Client: I want to understand a two-helix minibinder of 63 residues, starting from how it sits on its target, a Transport-associated OB type 1 domain-containing protein from Dactylosporangium. The sequence I have may be only one domain of that protein.
Target sequence: MRDSSLLVRDAGPLTVAEPTINRVPAMLVGQPGRPVLAVWGQQVPVRELVRQRPVLHRYLGRPVILGIQPEDLQDALVRGPGPAGSAALVLHGTVRYVRLAGAHRIVQLELADGEGFAQPAPVLVARMSGGSAAGPGDPIMLAIDMGHLMVFDAQSGLSLW
Starting binder sequence: MEEIKQIIKNMEKTFEMFLKVLKRHMRKAIKKGDFEEAEEMVENFLPVMFNQLKLYLESILED

Computed backbone of the complex, before any changes:
Amino acid sequence: MRDSSLLVRDAGPLTVAEPTINRVPAMLVGQPGRPVLAVWGQQVPVRELVRQRPVLHRYLGRPVILGIQPEDLQDALVRGPGPAGSAALVLHGTVRYVRLAGAHRIVQLELADGEGFAQPAPVLVARMSGGSAAGPGDPIMLAIDMGHLMVFDAQSGLSLW
Amino acid sequence: MEEIKQIIKNMEKTFEMFLKVLKRHMRKAIKKGDFEEAEEMVENFLPVMFNQLKLYLESILED
Repeated sequence: MRDSSLLVRDAGPLTVAEPTINRVPAMLVGQPGRPVLAVWGQQVPVRELVRQRPVLHRYLGRPVILGIQPEDLQDALVRGPGPAGSAALVLHGTVRYVRLAGAHRIVQLELADGEGFAQPAPVLVARMSGGSAAGPGDPIMLAIDMGHLMVFDAQSGLSLW
Repeated sequence: MEEIKQIIKNMEKTFEMFLKVLKRHMRKAIKKGDFEEAEEMVENFLPVMFNQLKLYLESILED
């Protein structure tokens, strides 16, 4: 209780068994023909995602929660893109903690480019297969297949598909 | 319009950051003498960048 800095920064779990899903606040913004997903300070065009999930048209200008499984967060420099022609959500962040779990690396990272936000950066936990050399303090580029991305109404938790 | 200019600016920022990530990790691999690892990073990087470029171009184009 006396060390409030630990309570502020490390509220998320270090045990990656876990949650089964990272919940990441985001905002759907832009025009109806040019939707953009704002994840912290990173803005990613998402026209195909909205085309495949028309309910998202109602969320332009509104917050959503992204659900990303730890195993779906891949180091783009090691695994490359998924199947050819698949759209990827590509994000970048800074690694905070790495631990080995058998043949996997459990990576805790925070999203970058939140300049101007008063809130702390979102923290994500990834379960990466071997090959990633990213360590604490390193930048990392993440690729997530948009077909594996879950989107929830920020208030109700209803899945938006 | 100004929204399209913002999309282009966001693309430039994103690509600049991706290059910084690539450079950081390639330098680490080269310092270890693992040139195969550095080569693989570039081979993985280019398709990711093309995928992202396509997303930005499609977002600028009208349906």

Consultant: Both binder helices lie against the target. On helix 1, the binder's M17, F18 and V21 cover a greasy patch that includes the target's V90, P139, I140 and M141, with H92 alongside. The binder's R24 and K28 form salt bridges with the target's D138. On helix 2, the side chain of N44 hydrogen-bonds to the backbone of the target's L77 and V78, and V48 rests near G80 and P81. Towards the end of that helix, Y56 and S59 sit by the target's P45, and the binder's own backbone reaches R34 and R47. Everything here, poses and outcomes alike, is computed; no assay has tested any of it.

Client: Take the first mutant, E58Q. E58 meets the target's R47 through a backbone hydrogen bond. What is the effect of this substitution on the affinity of the binder for the target?

Consultant: No discernible effect on predicted affinity, so the starting design remains the best design so far. Q58 only grazes R47, and N51 loses its hydrogen bond to the backbone of A88. E58's side chain makes no clear contact of its own, which probably explains why losing its charge matters little.

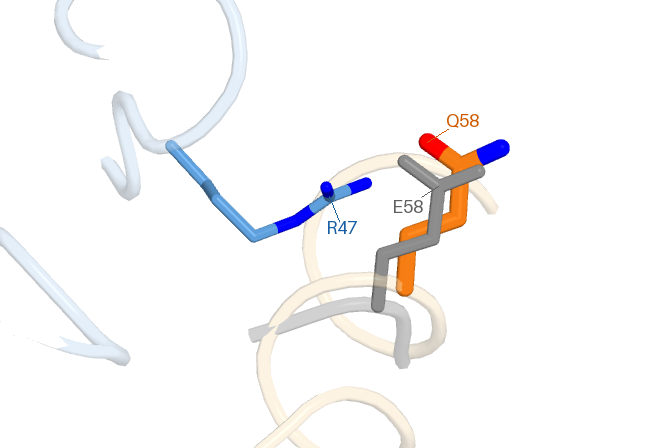
Close-up of E58Q beside the target's R47, with the old side chain in gray, the new one in orange and the target's residues in blue. In every panel, a dashed line is a polar contact in that particular model; the text follows the consensus of the predictions, so the two can differ.

Client: Next, S59W. S59 makes backbone hydrogen bonds to the target's R34 and R47 and rests on P45. Is complex formation favoured or disfavoured?

Consultant: Neither; predicted complex formation is unaffected, and the substitution is not carried forward. W59 keeps the backbone bond to R34, adds side-chain hydrogen bonds to the backbone of R34 and P35, and spreads over R34, V36 and P45. The larger aromatic surface finds more to touch, but E3 and I4 lose contacts on helix 1, which may cancel the gain.

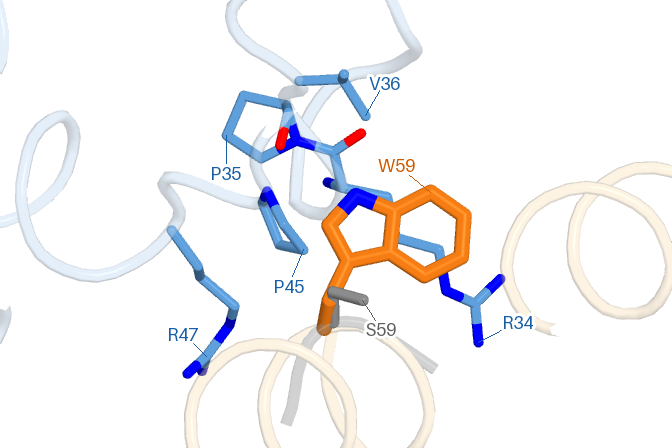
Close-up of S59W with the target's R34, P35, V36, P45 and R47.

Client: M17 lies against the target's H92. I was wondering whether you might tell me if M17Y makes this a weaker binder.

Consultant: Not weaker, just equivalent by prediction; M17 stays in the best design so far. Y17 still covers H92, reaches A112, P139 and M141, and hydrogen-bonds to the backbone of G93. Meanwhile F18 loses V90 and N44 loses its packing against L77. Tyrosine's large aromatic ring seems to suit this surface, though its new contacts bring no net benefit.

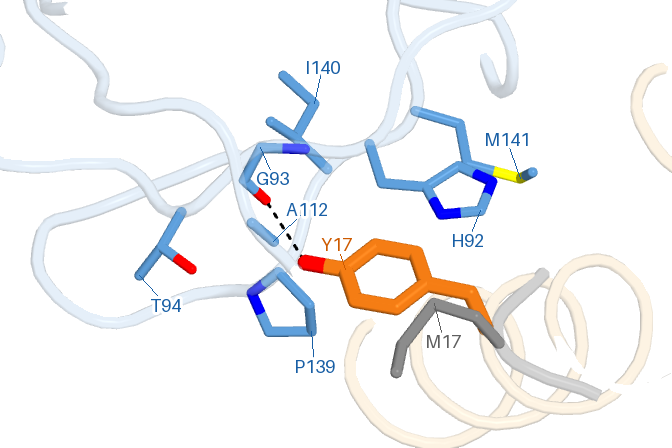
Close-up of M17Y with the target's H92, G93, T94, A112, P139, I140 and M141.

Client: N44's side chain hydrogen-bonds to the backbone of the target's L77 and V78, and it also rests against L77 and G80. Should N44D go into the affinity-maturation round?

Consultant: No; it is predicted to undermine binding severely, and N44 is kept. The model gives no trustworthy placement for D44, so no new contacts can be read from it. Aspartate is close to asparagine in size but swaps the neutral amide for a negative charge, which is probably a poor match for the backbone that N44 engages.

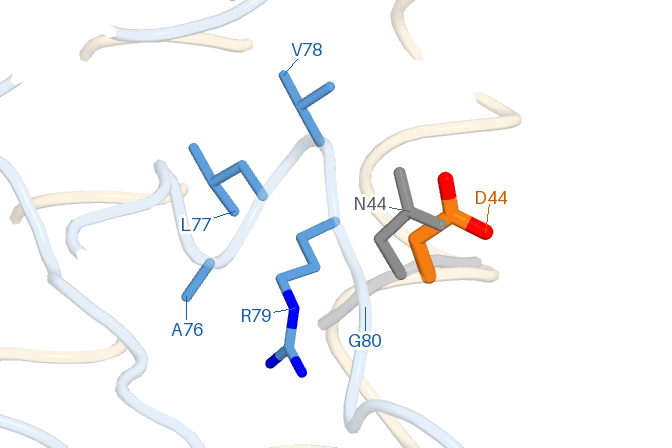
Close-up of N44D with the target's A76, L77, V78, R79 and G80.

Client: V21 sits against the target's P139 and I140. Does V21M help or hurt?

Consultant: It hurts, and the predicted loss is large, so V21 stays. M21 keeps both neighbours and even adds M141. Elsewhere, E3 loses its hydrogen bond to the backbone of Q31, N44 loses the one to V78, and F45 moves off M141. The longer side chain may crowd a snug spot, but the contacts at position 21 alone don't explain so large a drop.

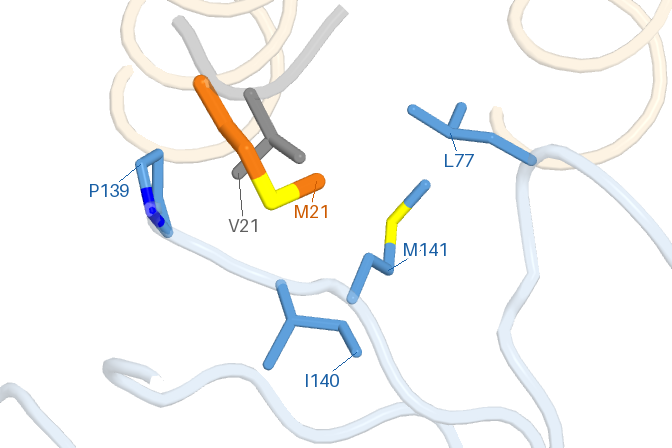
Close-up of V21M with the target's L77, P139, I140 and M141.

Client: N10 hydrogen-bonds to the side chain of the target's Q43 and lies against it. Is N10Y a neutral change as far as binding goes?

Consultant: No, it's detrimental, and strongly so by prediction; the best design so far keeps N10. Y10 has only a faint contact with Q43, and E3 and I4 also lose their hold on Q31 and R34. A small amide probably suits the polar Q43 better than a bulky aromatic ring does.

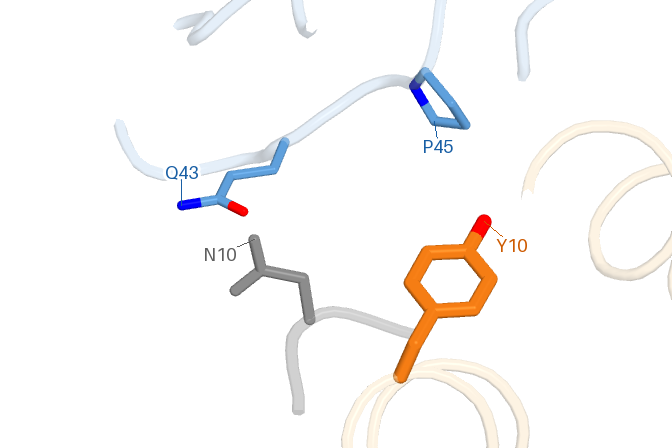
Close-up of N10Y with the target's Q43 and P45.

Client: I60 reaches the target's R34 through a backbone hydrogen bond. What does I60S do to affinity?

Consultant: Predicted affinity decreases, a plain loss rather than a drastic one, and I60 is retained. S60 has only marginal contact with R34 and R47. E3 gains a salt bridge with R34, but that evidently doesn't compensate. Serine is smaller and more polar than isoleucine, so lost greasy bulk may be to blame, although the listed contacts don't show where that bulk matters.

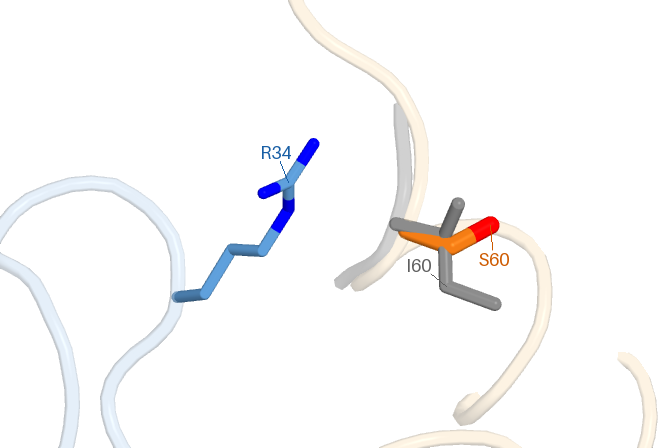
Close-up of I60S beside the target's R34.

Client: F45 rests on the target's L77 and M141. Is complex formation favoured or disfavoured by F45H?

Consultant: Strongly disfavoured, according to the prediction, so F45 stays. H45 still meets L77 but no longer M141, and N51 loses its hydrogen bond to the backbone of A88. Histidine is more polar than phenylalanine, which is likely a drawback between two greasy target residues.

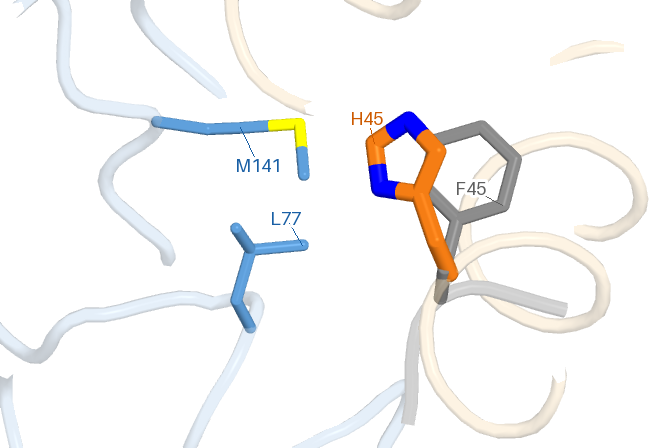
Close-up of F45H with the target's L77 and M141.

Client: E40 sits at the edge of the interface and just brushes the target's L77. Does E40W make this a weaker binder?

Consultant: Yes, a much weaker binder by prediction, and E40 is kept. There is no reliable placement for W40, so its contacts can't be described. Tryptophan is far bulkier than glutamate, and the site may have no comfortable room for it.

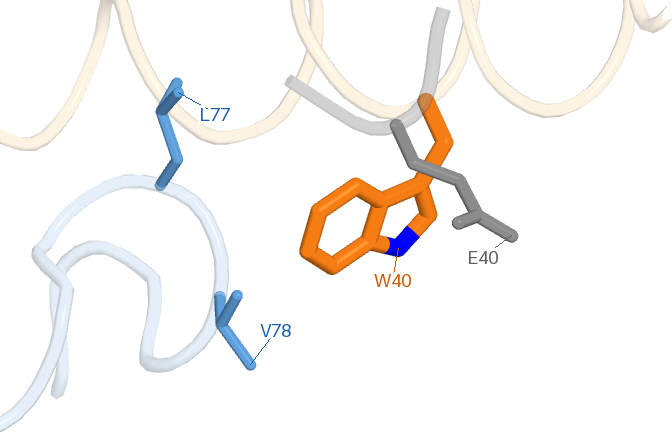
Close-up of E40W with the target's L77 and V78.

Client: Back to S59, with its backbone hydrogen bonds to the target's R34 and R47 and its contact with P45. Should S59E go into the affinity-maturation round?

Consultant: No; it is predicted to undermine binding badly, and S59 remains. On paper E59 looks attractive: it forms a salt bridge with R47, touches R34 and P45, and keeps the backbone bond to R34. Yet N10 no longer rests on Q43, and I4 leaves R34. The local contacts don't explain the size of the loss; a favourable charge pair is evidently not enough here.

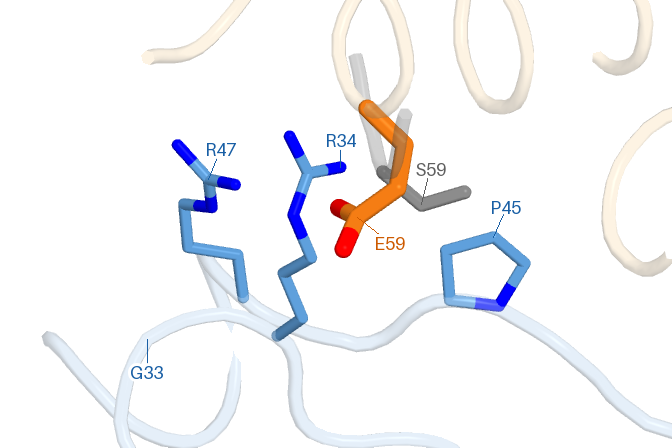
Close-up of S59E with the target's G33, R34, P45 and R47.

Client: F45 again, against the target's L77 and M141. Does F45V help or hurt?

Consultant: Neither, by prediction, and the best design so far keeps F45. V45 is much smaller and has only slight contact with A76 and L77, while M41 now rests on L77 and E3 pairs with R34. Valine is at least still greasy, which may be why this mutant holds its level.

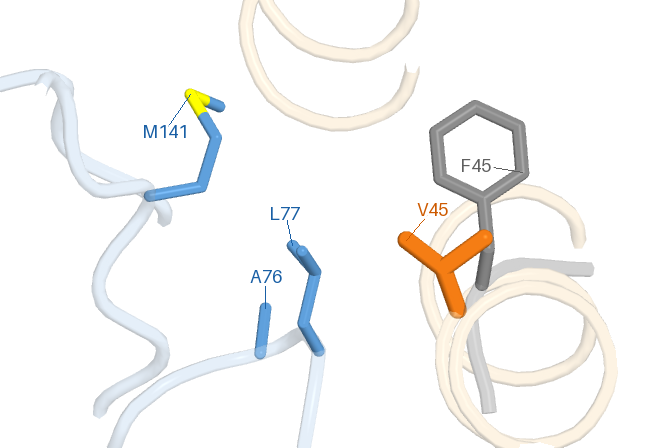
Close-up of F45V with the target's A76, L77 and M141.

Client: N44 also has a tryptophan mutant. The asparagine bonds to the backbone of the target's L77 and V78. Is N44W neutral for binding?

Consultant: No, it's detrimental, with a large predicted loss, and N44 stays. As with aspartate, the model offers no dependable position for the new side chain. Tryptophan is much larger and lacks asparagine's amide, so it probably can't replace those hydrogen bonds.

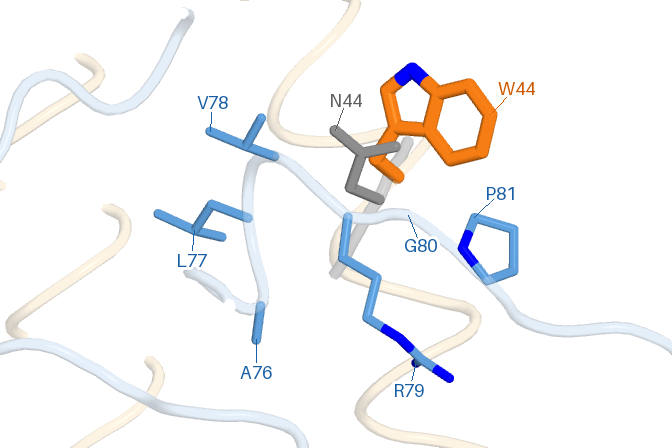
Close-up of N44W with the target's A76, L77, V78, R79, G80 and P81.

Client: F18 presses against the target's V90 and M141. What is the effect of F18Y on affinity?

Consultant: Predicted affinity decreases, plainly but not drastically, so F18 is kept. Y18 still touches V90 and M141, while I4 loses R34. The substitution essentially adds a polar hydroxyl, which is probably unwelcome among greasy neighbours.

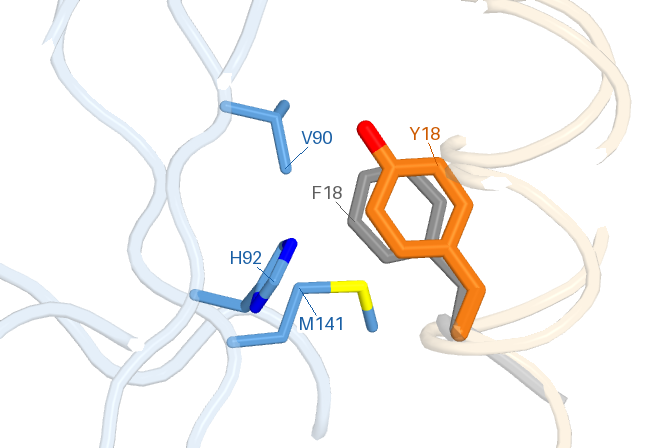
Close-up of F18Y with the target's V90, H92 and M141.

Client: N51's side chain hydrogen-bonds to the backbone of the target's S86 and A88. Is complex formation favoured or disfavoured by N51Q?

Consultant: Favoured, by a plain predicted margin. This mutant becomes the best design so far, and Q51 is carried forward. Q51 hydrogen-bonds to the backbone of P81 and rests against that proline, while E3 gains a salt bridge with R34. Glutamine keeps the amide but is longer, which likely lets it reach P81.

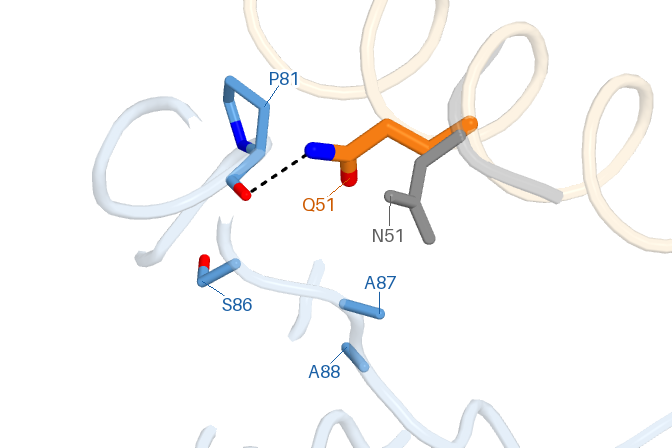
Close-up of N51Q with the target's P81, S86, A87 and A88.

Client: With Q51 in place, consider E37, which hardly meets the target's A133. Does E37L make this a weaker binder?

Consultant: Not weaker; stronger, in fact, by a plain predicted margin. The best design so far now carries both Q51 and L37. L37 settles against G131, S132 and A133. Around it, F18 picks up A76 and L77, and K13 forms a salt bridge with D113, though K28 gives up its hydrogen bond to the backbone of A133. Replacing a charge with a greasy side chain probably suits this small, uncharged stretch of the target.

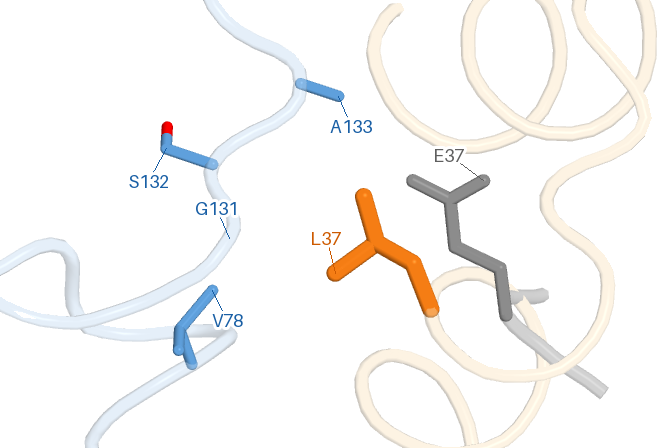
Close-up of E37L with the target's V78, G131, S132 and A133.

Client: In that design E40 still only skims the target's L77 and V78. Should E40Y go into the affinity-maturation round?

Consultant: No; it is predicted to undermine binding, a plain loss, and E40 stays. Y40 does gain a hydrogen bond to the backbone of V78 and lies against that residue. However, H25 moves away from A133 and I140, and L37 from G131. As with tryptophan, a bulky aromatic may simply fit poorly here.

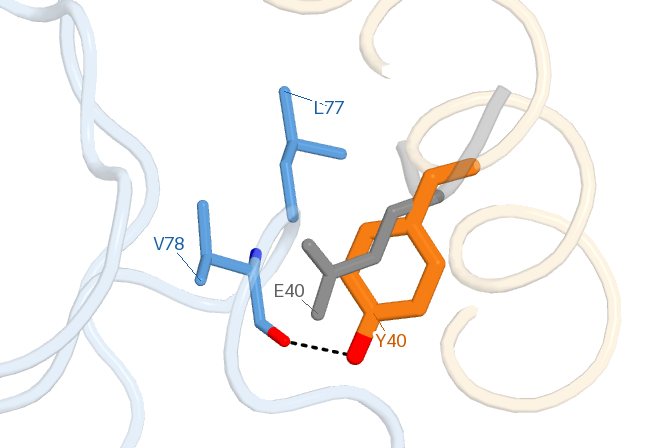
Close-up of E40Y with the target's L77 and V78.

Client: L37 now rests on the target's G131, S132 and A133. Does L37D help or hurt?

Consultant: It hurts, with a large predicted loss, so L37 is retained. D37 keeps no lasting contact with the target, and F18 loses A76 and L77. K28 recovers its hydrogen bond to the backbone of A133, but that doesn't rescue the mutant. A short, charged side chain probably can't replace leucine's greasy contact.

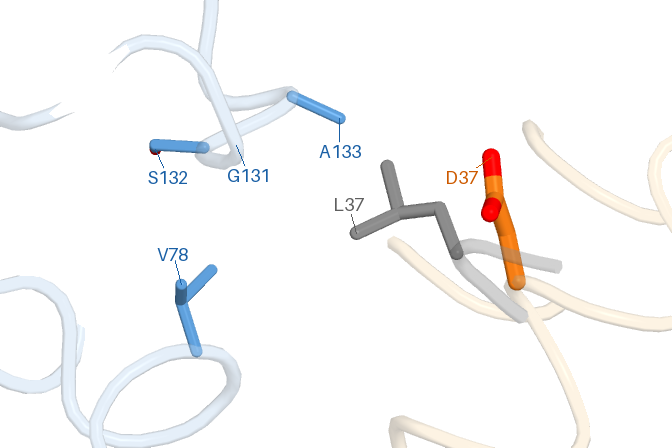
Close-up of L37D with the target's V78, G131, S132 and A133.

Client: In the best design so far, F45 has only light contact with the target's L77. Is F45L a neutral change?

Consultant: No, it's detrimental, a plain predicted loss, and F45 stays. L45 actually meets L77 more firmly, but F18 loses A76 and L77, and L22 loses L77. Leucine is as greasy as the valine that held level in the starting design, so polarity can't be the reason; the cost may lie in those displaced neighbours.

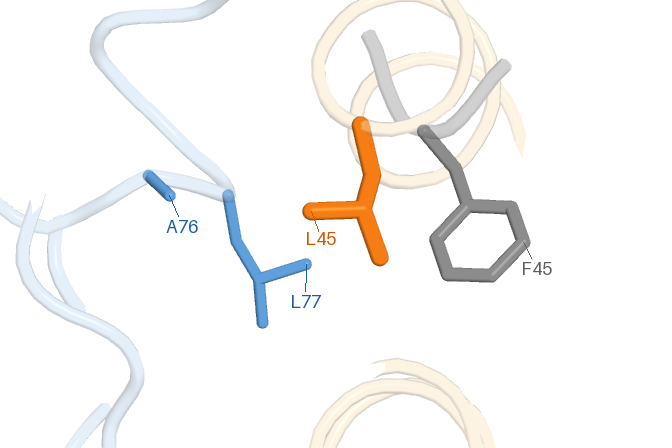
Close-up of F45L with the target's A76 and L77.

Client: M17 now touches the target's H92 and M141. What does M17Q do to affinity?

Consultant: Predicted affinity decreases, again plainly, and M17 is kept. Q17 holds on to H92 but loses M141, and F18 loses A76 and L77. Glutamine is about the size of methionine but polar, which likely suits the greasy M141 less well.

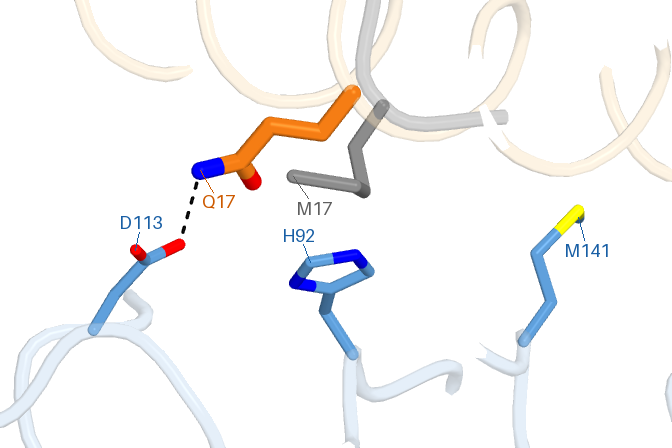
Close-up of M17Q with the target's H92, D113 and M141.

Client: Which design stands at the end, and how does it differ from the start?

Consultant: The overall best is the starting design with N51Q and E37L, and it is predicted to bind far better than the start. Each substitution gave a predicted improvement when it was added singly.
Final binder sequence: MEEIKQIIKNMEKTFEMFLKVLKRHMRKAIKKGDFELAEEMVENFLPVMFQQLKLYLESILED

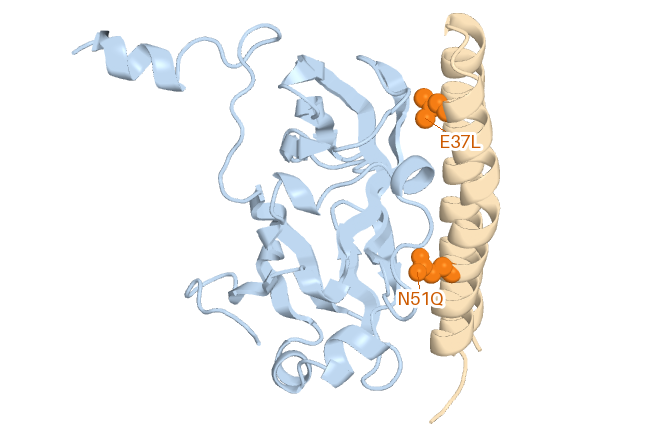
The whole final complex, with the target in pale blue, the binder in pale orange, and the side chains at positions 37 and 51 as orange spheres.

Client: So what does this target want from a binder?

Consultant: The predictions favor a greasy core on helix 1. F18 should stay phenylalanine, since even an added hydroxyl costs binding, and V21 should stay valine rather than the longer methionine. Position 17 accepts methionine or tyrosine but not glutamine. R24 and K28 look useful opposite the target's D138, though no mutant tests them.

Amides matter where they meet polar groups: asparagine at 10 for the target's Q43, asparagine at 44 for the backbone of L77 and V78, and glutamine at 51 for the backbone around P81 and S86. Position 37 wants a greasy side chain such as leucine against G131, S132 and A133, not an acid.

At 45, phenylalanine is the safe choice: histidine fares badly, valine holds level in the starting design, and leucine loses ground in the later one, so greasiness alone doesn't settle it. Keep isoleucine at 60 and serine at 59, where tryptophan adds nothing and glutamate costs a great deal despite its salt bridge. Position 58 tolerates glutamine.

Above all, avoid large aromatics at 10, 40 and 44, and avoid charge at 37 and 44. Also distrust a new contact on its own: several mutants gain one and are still predicted to bind worse.